The target is an integron gene cassette protein from Xanthomonas.

Target sequence: MTTDETCLAARKTMASMRDRIDGDATLKLTLEGMIAVEEAHFPDRTTYEAMAHIEECAACQRWSASWMDAQFPERVTHRERQSKYCCIHMFSAATHPDAEVRFAFEMFRGEDACWSINEQYAFARFCPWCGQELPNRAFEPEPIA

Starting minibinder: SPSIPLLNKKFKERAISLLKKLDKAAGSDKGLKAKVKDFLSNVESTDDPDYLKLYIRFINRDL

Predicted complex (target, then binder):
Amino acid sequence: MTTDETCLAARKTMASMRDRIDGDATLKLTLEGMIAVEEAHFPDRTTYEAMAHIEECAACQRWSASWMDAQFPERVTHRERQSKYCCIHMFSAATHPDAEVRFAFEMFRGEDACWSINEQYAFARFCPWCGQELPNRAFEPEPIA
Amino acid sequence: SPSIPLLNKKFKERAISLLKKLDKAAGSDKGLKAKVKDFLSNVESTDDPDYLKLYIRFINRDL
């Protein structure tokens, strides 16, 4: 089988697994790239070999990323949200409700922009992880009701 | 469903594998190598699966 035929077959095989993701958390994590491509994660040898090819082929990696974005638009939305923050640690601190350290933008007395830490007015000026100066606004605008 | 320690092990293994590929691809790019070193340190020091998934998502964006 030629290289072009191998790529096309692998892409078709990956696409055929779209509907199985809903019932198989390990498969979903593998296709999302969160865990290694291992034979035990797939229903048969052919699907494993297709994903092993996609793991090592740059053209197929670009295809699979685009295909995943098209199938799961929340991936694009999440990536766009994350890019508004100064770093991934601040994104987690500002958006993950169970984070041990939580940041929120506040208006102290309705006038003074500040940053709270764990629901207390802290007047933080810099991100403690990346060192960038914190904005005088939330990283994401408040949604309009 | 895998336990949290097993998930963290798998997430760390994935992140480390991706970072090693990125380090090899960086060649003599000192800025990129410094980023890889910082990310490896962060990956090895966290036991929160949600943070590990965020790290992997970010690393994948640079591949």
């Amino acid at each position: 089988m030629t290289t072009d035929e191998t790529c096309l077959a692998a892409r078709k095989t990956m696409a055929s697994m779209r509907d199985r993701i809903d019932g198989d958390a390990t498969l979903k994590l593998t296709l999302e790239g969160m865990i290694a491509v291992e034979e035990a994660h797939f229903p048969d040898r052919t699907t494993y070999e297709a994903m092993a090819h996609i793991e090592e082929c740059a053209a197929c990696q670009r295809w699979s990323a685009s295909w995943m974005d098209a199938q799961f638009p929340e991936r694009v939305t999440h990536r766009e949200r994350q890019s508004k923050y100064c770093c991934i640690h601040m994104f987690s601190a500002a958006t993950h409700p169970d984070a041990e350290v939580r940041f929120a933008f506040e208006m102290f007395r309705g006038e003074d922009a500040c940053w709270s830490i764990n629901e207390q007015y802290a007047f933080a000026r810099f991100c403690p992880w990346c060192g960038q100066e914190l904005p005088n606004r939330a990283f994401e605008p408040e949604p309009i009701a | 469903s895998p336990s949290i320690p097993l998930l963290n092990k798998k997430f760390k293994e994935r992140a480390i594998s991706l970072l090693k590929k990125l380090d090899k691809a960086a060649g003599s790019d000192k800025g990129l190598k410094a980023k890889v070193k910082d990310f490896l340190s962060n990956v090895e020091s966290t036991d929160d699966p949600d943070y590990l998934k965020l790290y992997i998502r970010f690393i994948n964006r640079d591949l």

All structures and outcomes here are computed predictions rather than measurements, and real binding may differ.

The first step puts phenylalanine in place of Arg61, a residue on the binder's third helix with no lasting target contact. The predicted binding call is essentially no change, so the starting design remains the reference, the best design so far and the one each edit is made on. Phenylalanine finds no regular partner either, which may be why trading a charge for a ring matters so little.

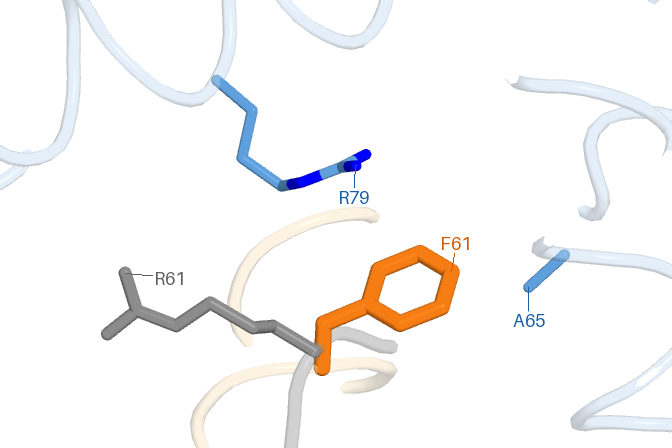
Phenylalanine in place of Arg61 near target Ala65 and Arg79, with the old side chain gray, the new one orange and target residues blue. The close-ups each come from a single predicted structure, whose polar contacts are dashed; the text follows the consensus of the predictions, so the two can differ.

Next comes leucine in place of Arg14, on the binder's first helix. The arginine hydrogen bonds to the backbone of target Gly33, lies against Met34 and Ile35, and forms a salt bridge with Glu55. The prediction places this variant far below the reference. No reliable bound arrangement emerges, probably because leucine, though hydrophobic, can supply neither polar interaction.

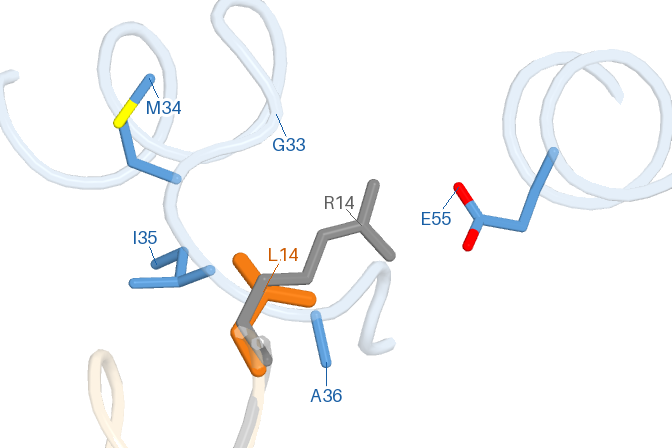
Leucine in place of Arg14, overlaid on the reference pose, with target Gly33, Met34, Ile35 and Glu55.

On the binder's third helix, methionine goes in place of Leu54, which rests against target Phe91. The edit makes predicted binding about the same, and leucine stays. Methionine keeps the Phe91 contact and also reaches target Ile88, but the cost of ordering a more flexible side chain may cancel the extra packing.

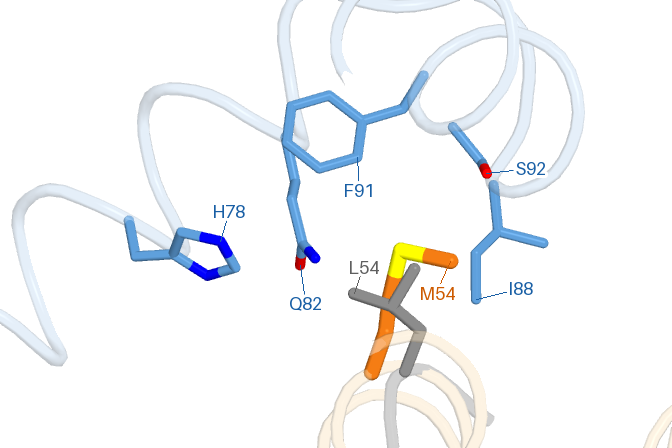
Methionine in place of Leu54, with target Gln82, Ile88 and Phe91.

Tyrosine in place of Ile56 changes a third-helix residue that sits against target Met34. This variant is modelled to engage the target far less strongly than the reference, and its placement becomes uncertain. A long aromatic side chain with a polar tip may simply not fit the space that the compact isoleucine fills.

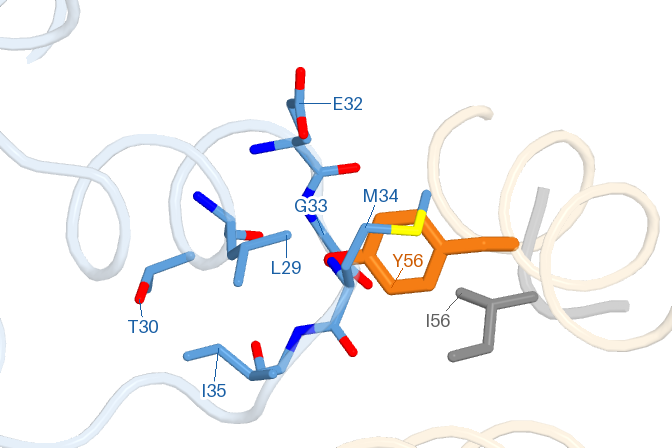
Tyrosine in place of Ile56, overlaid on the reference pose, with target Leu29, Gly33, Met34 and Ile35.

The next step is lysine in place of Arg14, the binder residue that meets target Gly33, Met34, Ile35 and Glu55. Introduced into this binder, it has little predicted effect on binding, and arginine is retained. Lysine loses the backbone hydrogen bond but preserves the packing and the salt bridge. A long side chain with a positive tip seems to do most of the job here.

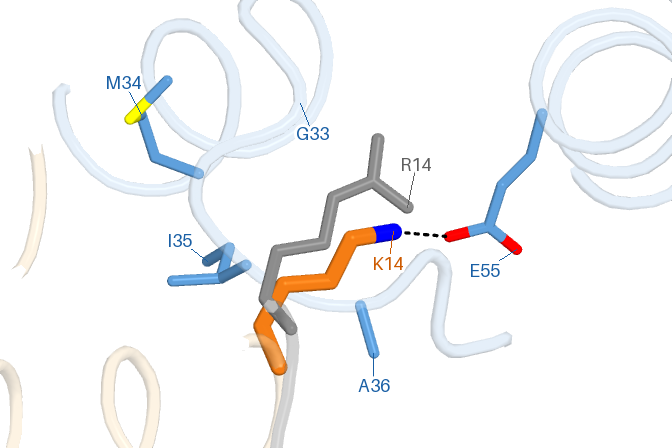
Lysine in place of Arg14, with target Gly33, Met34, Ile35 and Glu55.

Lysine in place of Phe11 alters a first-helix residue whose ring nestles against target Leu29, Met34 and Ile35. The edit is instructive because it is predicted to impair binding. The variant has no dependable position on the target. All three partners are hydrophobic, so burying a charge among them probably costs hydration and offers little in return.

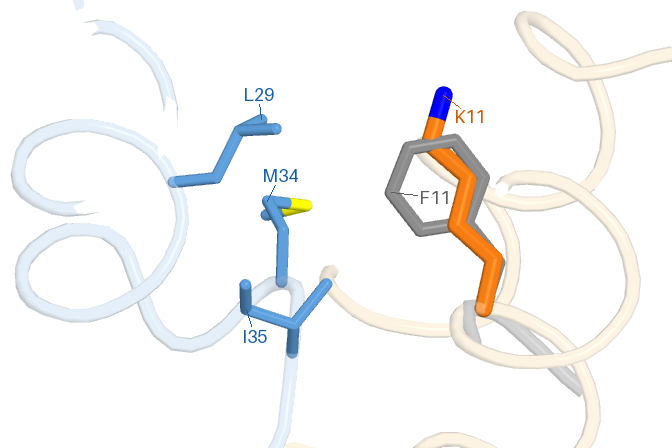
Lysine in place of Phe11, overlaid on the reference pose, with target Leu29, Met34 and Ile35.

Earlier in the same binder helix, phenylalanine goes in place of Leu6, which makes no consistent contact with the target. The computed binding call is a gain, and the Phe6 design becomes the reference. The ring brushes target Thr26 and Ile35, while binder Pro2 now settles against target Ala25. The larger side chain may bridge a gap and help seat this end of the binder.

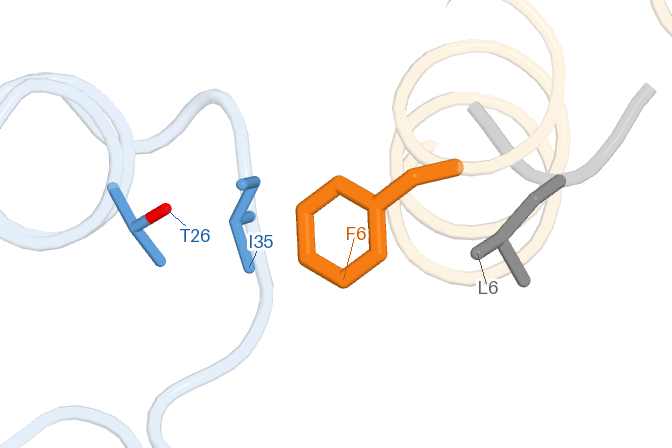
Phenylalanine in place of Leu6, with target Thr26 and Ile35.

With Phe6 carried forward, the next edit is threonine in place of Tyr51, a third-helix residue that leans on target His96 in this reference. Modelling places the variant below the reference. Threonine only grazes target Ser92 and His96. It still has a hydroxyl, so what it lacks is probably the reach and broad surface of the ring.

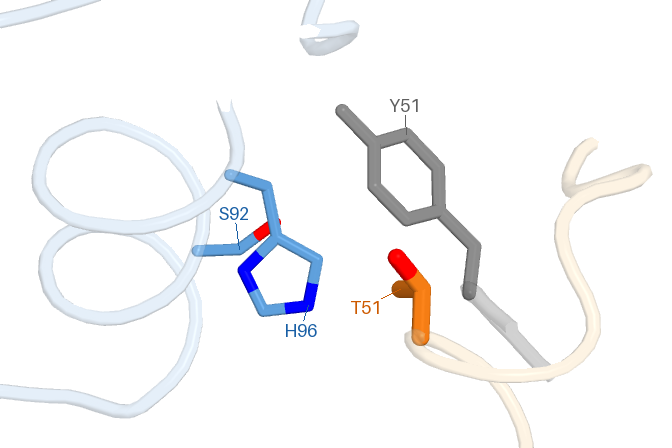
Threonine in place of Tyr51, with target Ser92 and His96.

Further along that helix comes valine in place of Phe58, whose ring lies against target Gln82 and Ile88. The edit makes predicted binding weaker. Valine holds on to Ile88 but not Gln82, and binder Tyr51 comes away from target His96. Being hydrophobic appears to be insufficient here, as the side chain also has to span the surface.

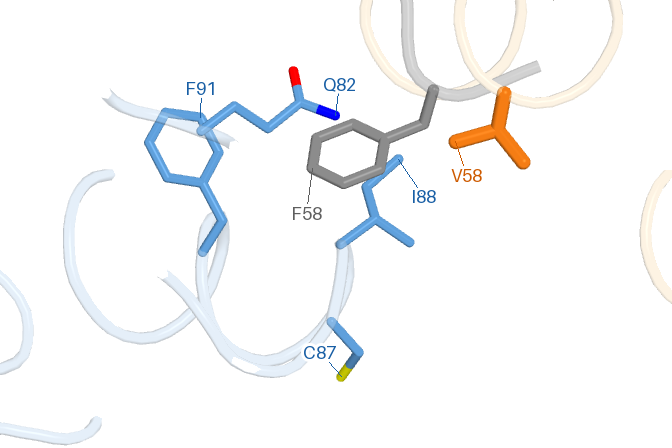
Valine in place of Phe58, with target Gln82, Cys87, Ile88 and Phe91.

Isoleucine in place of Leu7 edits a first-helix residue in light contact with target Leu29. The variant is expected to engage the target far less strongly than the reference. Isoleucine makes no persistent target contact, but losing so faint a touch does not explain so large a drop. Branching closer to the backbone might disturb the binder's own helix packing.

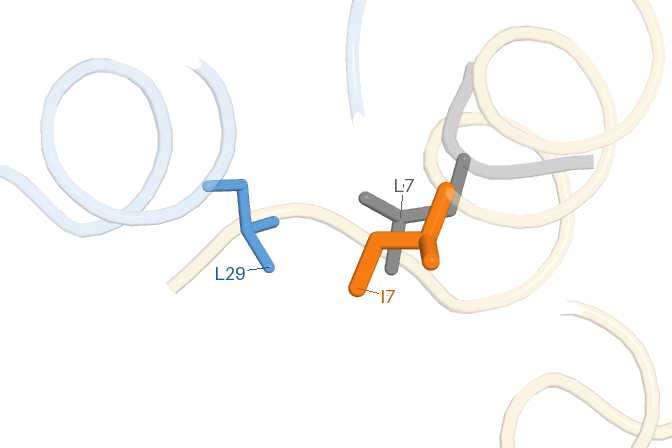
Isoleucine in place of Leu7, with target Leu29.

Back on the third helix, lysine goes in place of Ile56, still a packing partner of target Met34. In this binder, the edit is predicted to impair binding severely, and no convincing complex forms. A charged tip is probably a poor neighbor for methionine. Together with the tyrosine result, this suggests a site that needs something both compact and nonpolar.

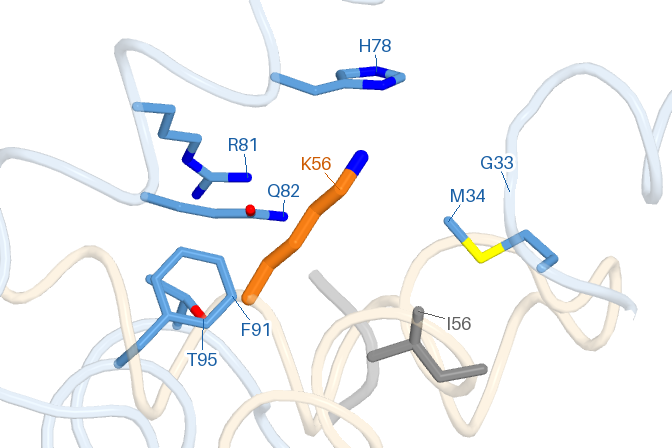
Lysine in place of Ile56, overlaid on the reference pose, with target Met34, His78, Gln82 and Phe91.

Methionine in place of Arg61 revisits a binder residue that now skims target Gln82 and Ser83. This edit deserves a look because it sharply impairs modelled binding, leaving the binder without a well-defined pose. Arginine's slight contacts do not account for that. Phenylalanine was tolerated here in the starting design, so the difference could lie in the replacement or in how the Phe6 design sits.

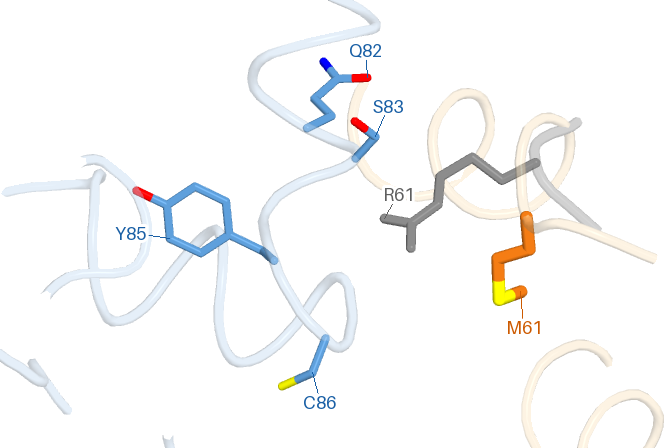
Methionine in place of Arg61, overlaid on the reference pose, with target Gln82, Ser83, Tyr85 and Cys86.

The next step puts glutamate in place of Arg14, which still links the binder to target Gly33, Met34, Ile35 and Glu55. The predicted binding call is a large loss, and the variant cannot be placed with confidence. Reversing the charge likely turns the attraction to target Glu55 into repulsion, and glutamate has no donor to offer the Gly33 backbone.

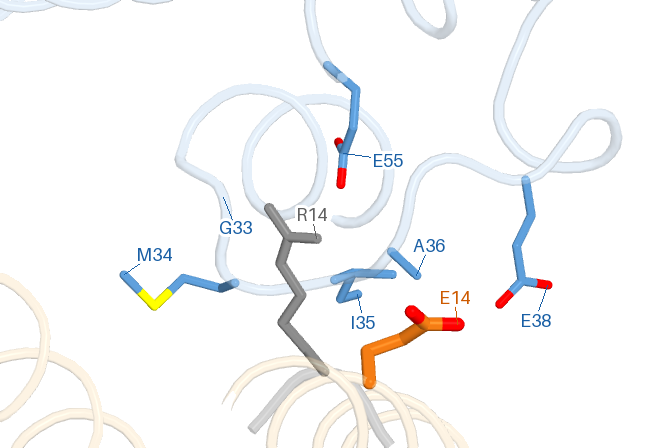
Glutamate in place of Arg14, overlaid on the reference pose, with target Gly33, Met34, Glu38 and Glu55.

Isoleucine in place of Tyr55 changes a residue on the binder's third helix that presses against target Ile88. The prediction places it above the reference, so Ile55 is carried forward with Phe6. Isoleucine itself makes only glancing contact with Ile88. Around it, binder Phe39 and Tyr51 gain packing against target His89, with Tyr51 adding a hydrogen bond there and leaving target His96, while binder Leu54 parts from Ile88. The smaller side chain may help indirectly, by letting its neighbors approach His89.

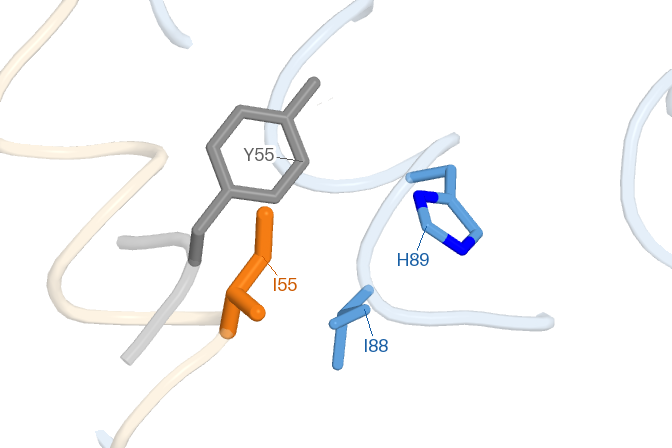
Isoleucine in place of Tyr55, with target Ile88 and His89.

Lysine in place of Arg14 is now tried on this reference, where the binder's arginine has the same contacts with target Gly33, Met34, Ile35 and Glu55. This time the edit makes computed binding weaker. Lysine again keeps the packing and salt bridge without the hydrogen bond. Binder Leu54 also loses contact with target Ser92, though binder Arg61 gains a salt bridge to target Asp69. The hydrogen bond may count for more in this arrangement: an edit that is neutral in one design need not be neutral in another.

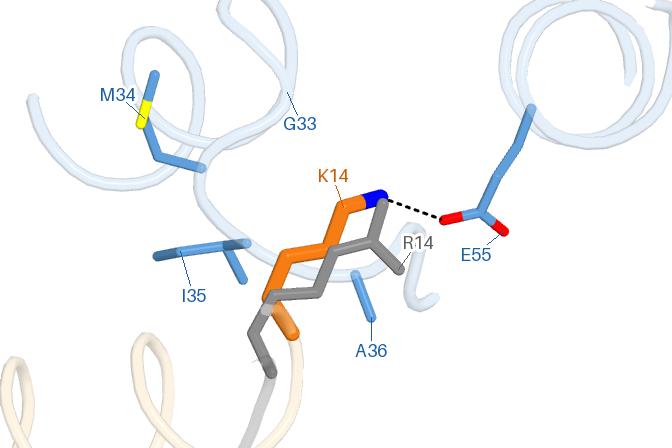
Lysine in place of Arg14, with target Gly33, Met34, Ile35 and Glu55.

Valine in place of Phe58 also returns, with the binder's ring now resting on target Ile88. The variant is predicted to engage the target far less strongly than the reference. Valine still meets Ile88, but binder Phe39 loses target His89 and binder Leu54 loses target Ser92. Both valine variants shed contacts elsewhere, suggesting that the ring helps position this whole side of the binder.

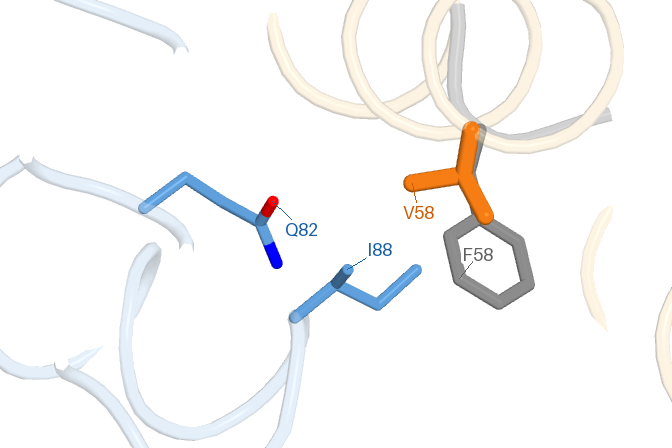
Valine in place of Phe58, with target Gln82 and Ile88.

On the first helix, methionine goes in place of Phe11, which continues to cover target Leu29, Met34 and Ile35. Introduced here, it impairs predicted binding. Methionine keeps all three partners, and binder Leu7, Arg14 and Arg61 pick up target Leu29, Ala36 and Asp69, respectively. However, binder Pro2 loses target Ala25 and binder Leu54 loses target Ser92. The contacts alone give no clear explanation, though a rigid ring may fill this patch better than a flexible chain.

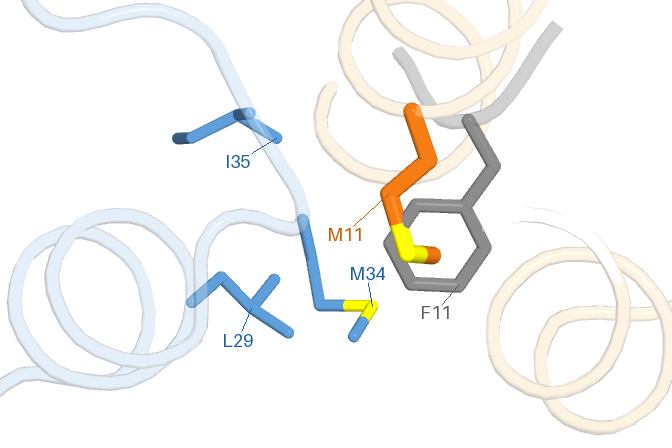
Methionine in place of Phe11, with target Leu29, Met34 and Ile35.

Serine in place of Arg57 changes a third-helix residue that lies along target Met34. The edit is worth a look because it improves predicted binding, and it joins the reference. Serine lightly touches target Met34 and Gln82, and binder Leu54 gains packing against Gln82, while binder Phe39 gives up target His89. Removing a bulky, charged side chain may let the helix settle closer to Gln82.

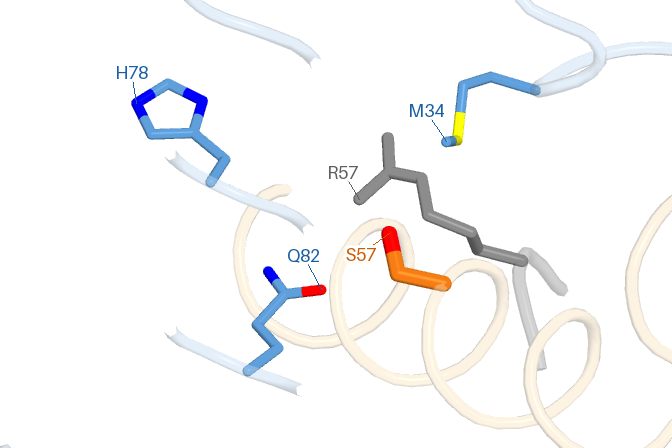
Serine in place of Arg57, with target Met34, His78 and Gln82.

The best design overall combines phenylalanine in place of Leu6, isoleucine in place of Tyr55 and serine in place of Arg57. It is predicted to bind far better than the start, with a confidently modelled interface.

Final sequence: SPSIPFLNKKFKERAISLLKKLDKAAGSDKGLKAKVKDFLSNVESTDDPDYLKLIISFINRDL

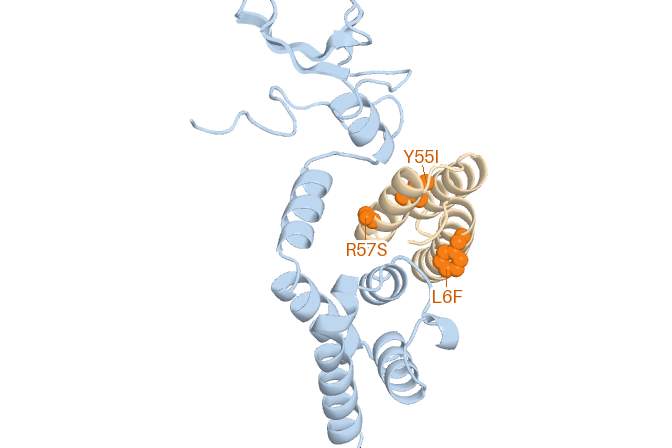
The whole final complex, with the target pale blue, the binder pale orange and the edited side chains Phe6, Ile55 and Ser57 as orange spheres.

The predictions favor a binder that covers two largely hydrophobic patches on this target. At the first, formed by target Leu29, Met34 and Ile35, they prefer an aromatic ring at binder position 11 and a compact nonpolar side chain at 56, with Phe6 extending the contact toward target Thr26. Binder position 14 needs length and a positive charge to pair with target Glu55. Arginine is the safest choice, probably because it also bonds to the target backbone.

At the second patch, around target Gln82, Ile88 and Phe91, the predictions favor large rings at binder positions 51 and 58, leucine or methionine at 54, and the smaller isoleucine and serine at 55 and 57. Binder Arg61, which hydrogen bonds to the backbone of target Gln82 and Tyr85 in the final model, is worth keeping, as is binder Leu7. The binder edits they disfavor include a neutral or negative side chain at 14, lysine at 11 or 56, a bulky ring at 56, and small replacements for the rings at 51 and 58.